Engineer: The target is a plasmid stabilization protein from Rhodoplanes, with this sequence: MASGRPKLLWSPEAERDLGDVYDHVAAAGSPKAATHVLISIDQACRRLIDYPHKGPSREELAPDLRSIVVHPYVIFYRPTDIAIEIVRVLHGRRDIDAIFGEP

The starting minibinder is: EEEEEEEGETEEERRRKRMRRRILRRLLEFFMFARRIKQKRENGEEVSEEERKEFEEFKKDLEEEKREFGDEDEELRDVFEEIMALL

Predicted complex (target, then binder):
Amino acid sequence: MASGRPKLLWSPEAERDLGDVYDHVAAAGSPKAATHVLISIDQACRRLIDYPHKGPSREELAPDLRSIVVHPYVIFYRPTDIAIEIVRVLHGRRDIDAIFGEP
Amino acid sequence: EEEEEEEGETEEERRRKRMRRRILRRLLEFFMFARRIKQKRENGEEVSEEERKEFEEFKKDLEEEKREFGDEDEELRDVFEEIMALL
């Protein structure tokens, strides 16, 4: 029987993005600050289980894509009937259009 | 990230910087693992015995590395404790 609650799934790219976020924040500030940022991102993603459509649509970037913000990072995700797929975690100043346009 | 070397650093100081970086990297890996465990529980899935053993081994290895490093670095201690408290 399918659960009424979607599963939370992380793409390989999003997991690498978390590592990049950690490295950047730790170098620019501190490992403690970096840890707090990762915990905040994780918590925000887990809340999407209960609120799959919380983030606005980003269809201009990719089909069915949505985003939420954990300042200064943007979390890109895709809700389906059975899952919340975390697609990318990117700094808001990055060229988002170019990143989603890459082959 | 490239470690910036300062003039006058002793071999002991350089070794400590390398060890600190190694522990922090492994703490990040442990965070990713702990996050997957938490995700499984939120998905309604059971955590397997293999996953529990892997978690405990990872935790014990980190505790040993931290013990060898010492307690002088308050920030490393804080990060260590926060990550260890996740599960």

Analyst: All the structures and outcomes here are model-based predictions, and none has been measured experimentally.

Engineer: How would p.Glu75Ala change the binder's interaction with the target?

Analyst: It is predicted to weaken it greatly. Glu75, in the binder's third helix, hydrogen bonds to the target's Ser30 and Lys32 backbone while resting against Pro31 and Lys32. Alanine has neither the reach nor the oxygens for those bonds, which may be why no reliable complex emerges. The starting design remains the incumbent.

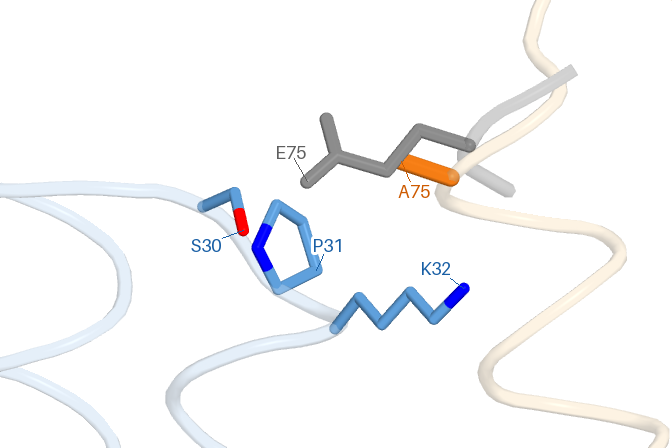
p.Glu75Ala near target Ser30, Pro31 and Lys32, with the old side chain gray, the new one orange and target residues blue. Each close-up shows one of several predicted models, with close polar atoms joined by dashes; the description keeps to bonds found in a majority of the models.

Engineer: I'm worried p.Arg35Ser might wreck binding. Should I be?

Analyst: Yes, binding is predicted to worsen. Arg35, in the first helix, lies against target Trp10 and Asp42 and forms a salt bridge with Glu15. Serine manages only a hydrogen bond to Asp42. Nearby binder residues gain some packing, but contacts with target Lys7 disappear. This acidic patch seems to suit a long, positive side chain, so Arg35 stays.

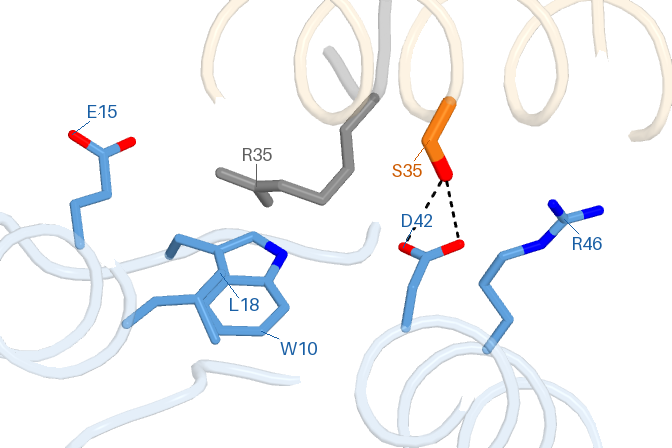
p.Arg35Ser with target Trp10, Glu15, Leu18, Asp42 and Arg46.

Engineer: How does p.Glu82Met look for binding?

Analyst: Promising: predicted binding improves. Glu82, in the third helix, contacts only target His36, through packing and a hydrogen bond. Methionine gives up that bond but spreads across Lys32, Thr35, His36 and Ile39, and the binder's Val79 now reaches Thr35 too. Broader nonpolar contact probably outweighs the lost bond. This becomes the incumbent.

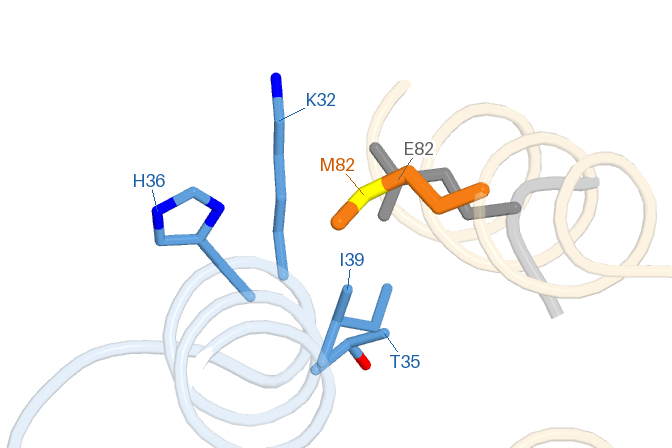
p.Glu82Met with target Lys32, Thr35, His36 and Ile39.

Engineer: What would p.Phe31Tyr + p.Glu45Asp + p.Val79Ser do to the interaction?

Analyst: They would weaken it sharply, according to the prediction. In the incumbent, first-helix Phe31 sits against target Leu38 and Ile39, loop residue Glu45 has no lasting target contact, and third-helix Val79 covers Pro31, Lys32 and Thr35. The variant has no dependable binding arrangement, and this design alone cannot tell us which substitution is responsible. None is kept.

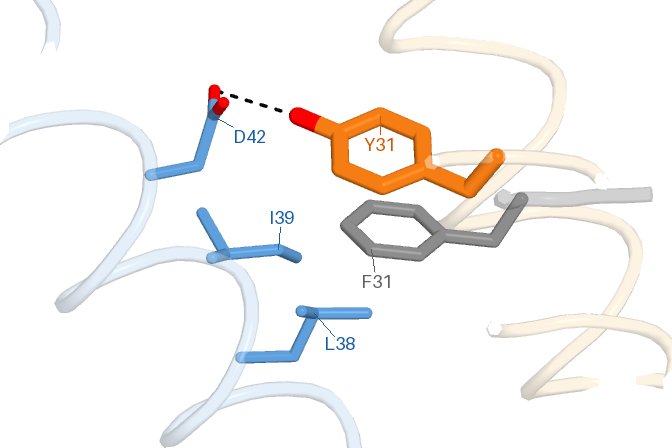
p.Phe31Tyr with target Leu38, Ile39 and Asp42.

Engineer: Should I worry that p.Glu75Ser might wreck binding?

Analyst: Yes, predicted binding is far worse, and the model cannot place the binder with certainty. Serine can hydrogen bond, but it is uncharged and probably too short to reach target Ser30 and the Lys32 backbone as glutamate does. Polarity alone seems insufficient, and Glu75 stays.

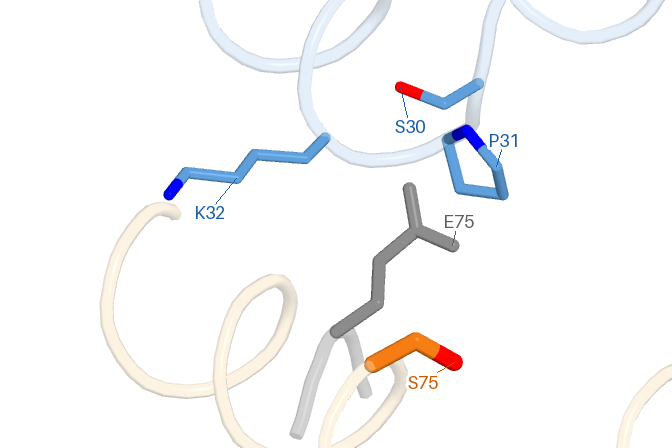
p.Glu75Ser laid onto the earlier design's pose, with target Ser30, Pro31 and Lys32.

Engineer: How does p.Val79Ser look on its own?

Analyst: Poor; predicted binding deteriorates badly, with no well-defined complex. Valine's branched hydrocarbon fits against target Pro31, Lys32 and Thr35, whereas serine brings less surface and a hydroxyl that is probably costly to bury. This substitution could by itself account for the earlier triple's result. Val79 is retained.

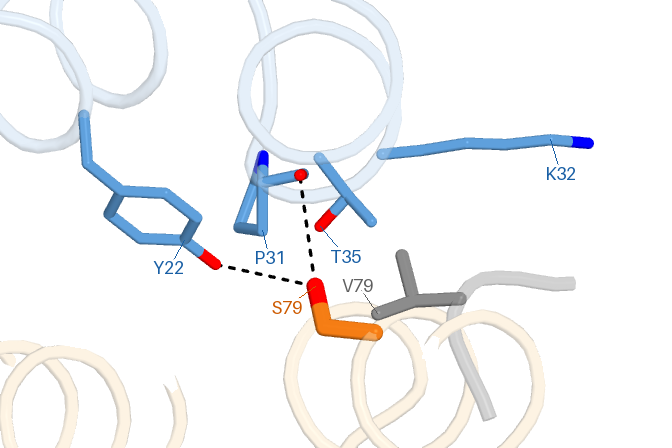
p.Val79Ser with target Tyr22, Pro31, Lys32 and Thr35.

Engineer: How would p.Glu42Ser change the interaction?

Analyst: It likely wouldn't change it, going by the prediction. The binder's Glu42, late in the first helix, forms a salt bridge with target Arg46, while serine makes no consistent contact. That pairing appears dispensable, perhaps because water competes for the charges. With nothing gained, the incumbent stands.

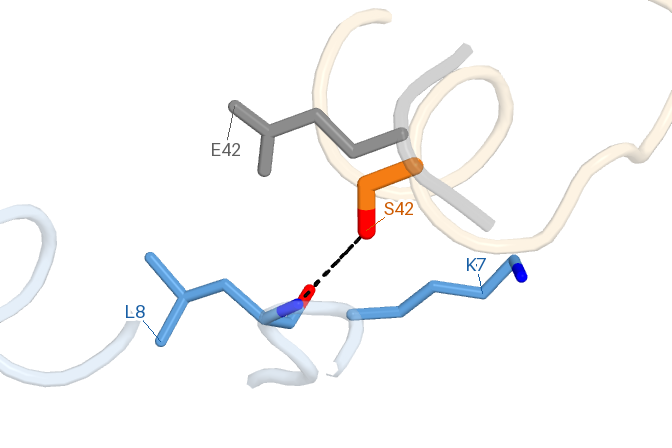
p.Glu42Ser with target Lys7 and Leu8, the old binder laid onto the new pose.

Engineer: I'm worried about p.Asn43Arg. Should I be?

Analyst: Yes, binding is predicted to fall steeply. Asn43, at the end of the first helix, rests against Lys7 on a target strand. With arginine, no trustworthy complex forms in the model. A bulky positive group beside that lysine could cause crowding or repulsion, though neither is shown directly. Asn43 stays.

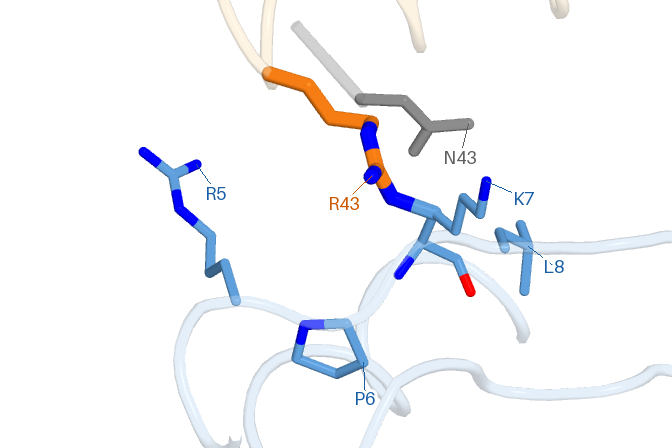
p.Asn43Arg with target Arg5, Pro6, Lys7 and Leu8.

Engineer: How does p.Leu24Val + p.Arg25Lys + p.Phe31Tyr look for binding?

Analyst: Promising: the computed binding improves. All three lie in the first helix. Leu24 touches only target Pro31, while Val24 also meets Tyr22 and hydrogen bonds to it through its own backbone. Arg25 has no persistent partner, while Lys25 forms a salt bridge with target Asp23. Tyr31 keeps phenylalanine's packing against Leu38 and Ile39 and adds hydrogen bonds to Asp42 and the Leu38 backbone. The binder's Ile83 loses touch with Thr35. The credit cannot be divided among the substitutions, and all three enter the new incumbent.

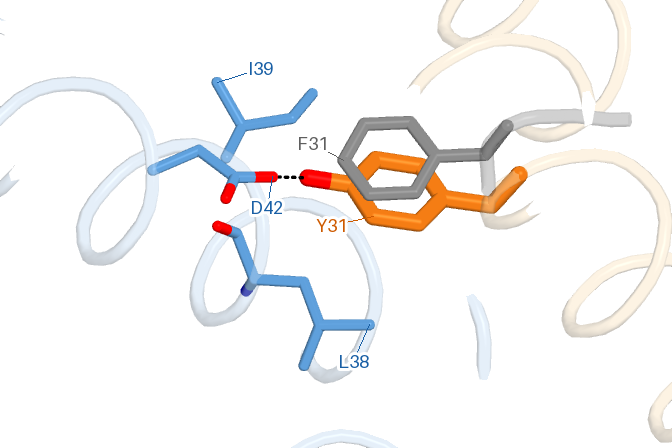
p.Phe31Tyr with target Leu38, Ile39 and Asp42.

Engineer: How would p.Lys25Ser affect the interaction?

Analyst: It is expected to weaken it severely, leaving the binder's placement uncertain. Serine lacks the charge and length for lysine's salt bridge with target Asp23. That suggests the pairing matters in this incumbent, although the earlier arginine made no such bridge, so charge alone doesn't secure it. Lys25 is kept.

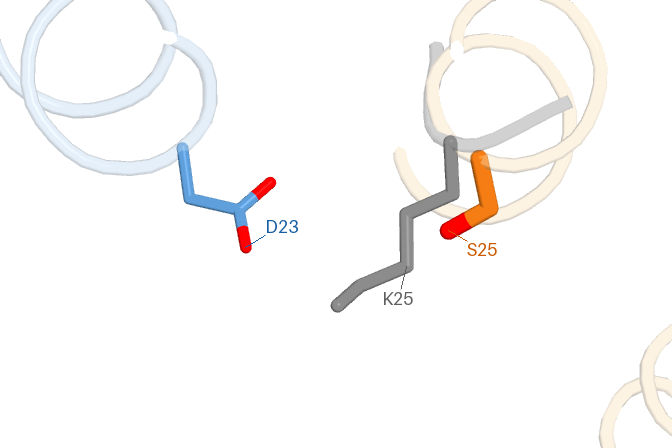
p.Lys25Ser laid onto the earlier design's pose, with target Asp23.

Engineer: Is there reason to fear that p.Glu45Asp might wreck binding?

Analyst: No, it seems to leave predicted binding alone. In this incumbent, the binder's Glu45 forms a salt bridge with target Lys7, and aspartate preserves it. The loop can presumably accommodate the shorter acid. There is no advantage, so Glu45 carries on.

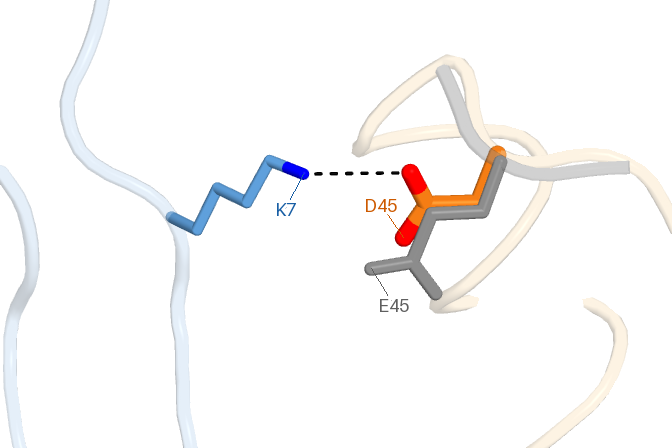
p.Glu45Asp with target Lys7.

Engineer: How does p.Met82Leu look?

Analyst: Poor; modelled binding deteriorates drastically, and no convincing complex is found. Met82 currently lies along target Lys32, Thr35 and His36. Leucine is also hydrophobic, but it is branched and shorter, while both methionine and the original glutamate extend farther. Shape may therefore matter as much as hydrophobicity. Met82 remains.

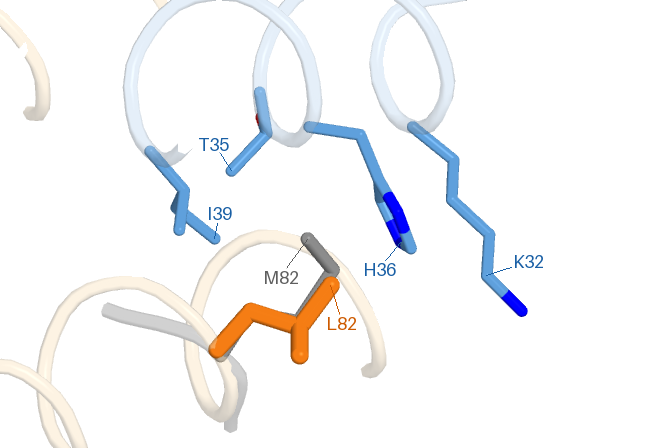
p.Met82Leu with target Lys32, Thr35, His36 and Ile39.

Engineer: What would p.Tyr31Met do to the interaction?

Analyst: It would weaken it substantially in the model, which settles on no clear arrangement. Methionine cannot reproduce tyrosine's hydrogen bonds to target Asp42 and the Leu38 backbone. Since phenylalanine served in earlier incumbents without those bonds, losing the flat ring against Leu38 and Ile39 probably matters as well. Tyr31 stays.

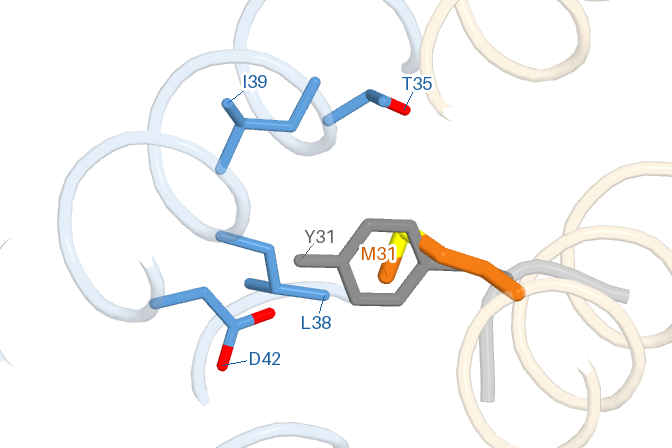
p.Tyr31Met laid onto the earlier design's pose, with target Thr35, Leu38, Ile39 and Asp42.

Engineer: I'm worried p.Leu28Asn might wreck binding. Should I be?

Analyst: Yes, predicted binding worsens greatly. Leu28, in the first helix, presses against target Gly19 and Tyr22. Asparagine still touches Tyr22 and adds hydrogen bonds to Asp23 and the Gly19 backbone, but the binder's Val24 loses Tyr22 and its Glu45 loses Lys7. The new bonds may hold the helix in a less favorable position. The substitution is dropped.

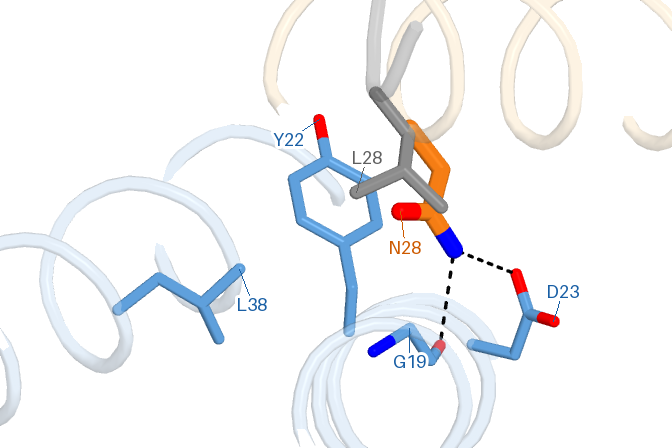
p.Leu28Asn with target Gly19, Tyr22, Asp23 and Leu38.

Engineer: How does p.Glu75Asp look for binding?

Analyst: Poor; predicted binding declines steeply. Aspartate keeps the charge but only grazes target Ser30 and Pro31, without glutamate's hydrogen bonds. The binder's Arg20 gains contact with Pro31, yet Val24 loses its bond to Tyr22, and Tyr31 loses both Ile39 and its bond to the Leu38 backbone. Taken with alanine and serine, this points to glutamate's reach being important. Glu75 is retained.

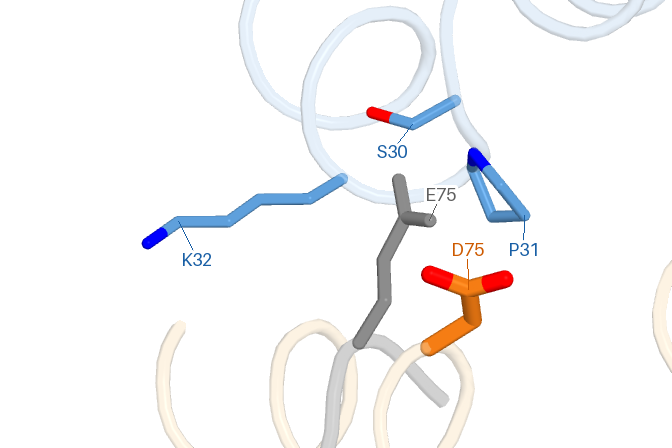
p.Glu75Asp with target Ser30, Pro31 and Lys32.

Engineer: How would p.Tyr31Leu + p.Arg35Gln + p.Glu75Asp change the interaction?

Analyst: They are predicted to weaken it greatly, with no credible complex. Leucine removes the ring and hydroxyl facing target Leu38, Ile39 and Asp42. Glutamine removes the charge that now pairs with Glu15 and Asp42. Aspartate shortens the reach to Ser30 and is already very damaging alone, so the other two cannot be judged separately. The incumbent is unchanged.

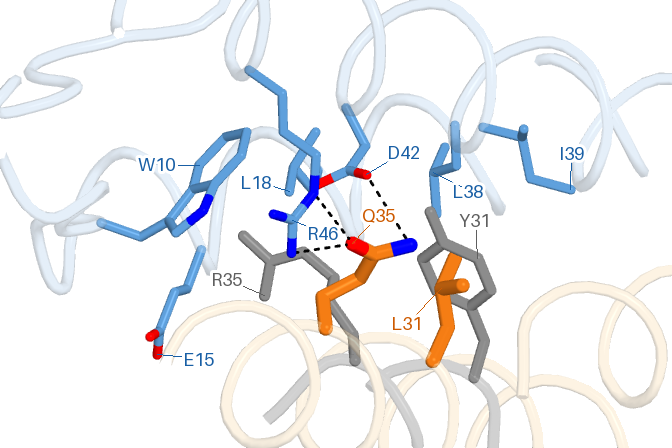
p.Tyr31Leu + p.Arg35Gln with target Trp10, Glu15, Leu18, Leu38, Ile39, Asp42 and Arg46.

Engineer: Should p.Arg35His worry me?

Analyst: Yes, binding is predicted to become much worse, and the binder's position is unresolved. Histidine is shorter than arginine and mostly neutral at physiological pH, so it is unlikely to lie against target Trp10 while bridging Glu15 and Asp42. As with serine, the missing length and charge offer a plausible explanation. Arg35 stays.

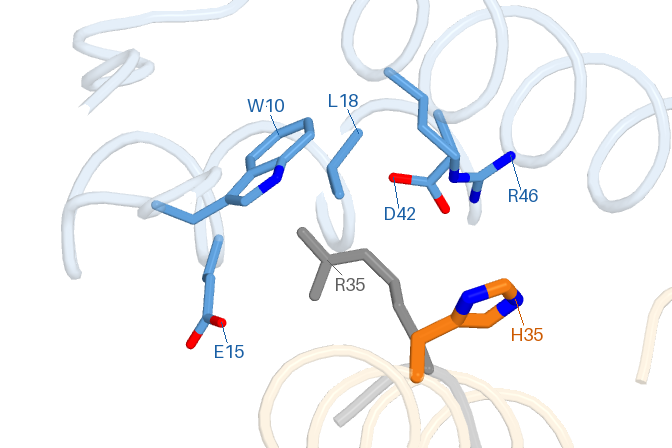
p.Arg35His laid onto the earlier design's pose, with target Trp10, Glu15, Leu18, Asp42 and Arg46.

Engineer: How does p.Leu28Gly look for binding?

Analyst: Promising: predicted binding improves. Leucine's packing against target Gly19 and Tyr22 gives way to a hydrogen bond between the glycine backbone and Tyr22. The binder's Tyr31 gains contact with Thr35, Met32 with Glu15, and Arg35 with Leu18, while Asp78 and Val79 lose some packing. Glycine usually destabilizes helices, but here it may let the first helix settle closer than either leucine or asparagine allows. This becomes the incumbent.

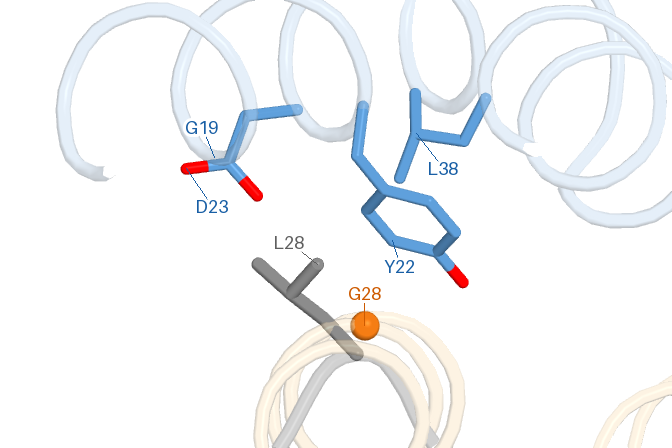
p.Leu28Gly with target Gly19, Tyr22, Asp23 and Leu38.

Engineer: Which design is best overall?

Analyst: That one, carrying p.Leu24Val + p.Arg25Lys + p.Leu28Gly + p.Phe31Tyr + p.Glu82Met. It is predicted to bind far better than the start, with a confidently modelled interface. Its sequence is: EEEEEEEGETEEERRRKRMRRRIVKRLGEFYMFARRIKQKRENGEEVSEEERKEFEEFKKDLEEEKREFGDEDEELRDVFEMIMALL

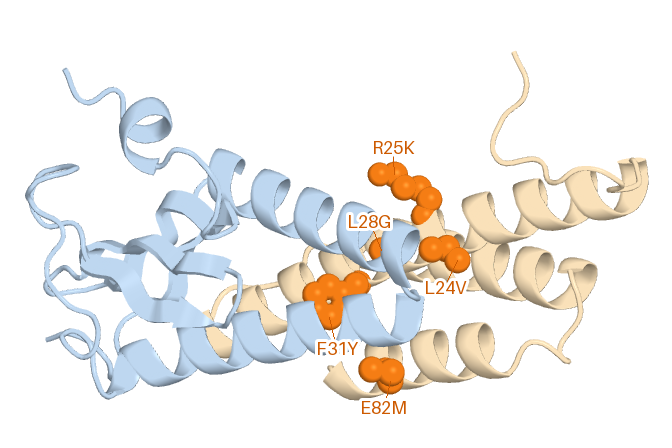
The whole final complex, with the target pale blue, the binder pale orange and side chains that differ from the start as orange spheres.

Engineer: So what does this target want from a binder?

Analyst: Along the binder's first helix, the predictions favor glycine at 28 beside target Tyr22, an aromatic ring at 31 against Leu38 and Ile39, and arginine at 35 to pair with Glu15 and Asp42. They also favor Val24 against Tyr22 and Pro31, Lys25 facing Asp23, and tyrosine's hydroxyl at 31, though that gain belongs to the three together. The binder's Met32 and Gln39 contact target Leu18 and the Leu8 backbone respectively, but their preferences are untested.

On the third helix, the predictions favor a full-length glutamate at 75 for target Ser30 and the Lys32 backbone, nonpolar valine at 79 against Pro31, and flexible methionine at 82 across Lys32, Thr35 and His36. The binder's position 42 tolerates serine, and 45 takes either acid.

They argue against shortening the side chains at 25, 35 or 75, replacing the ring at 31 with methionine, and placing asparagine at 28, arginine at 43, serine at 79 or leucine at 82.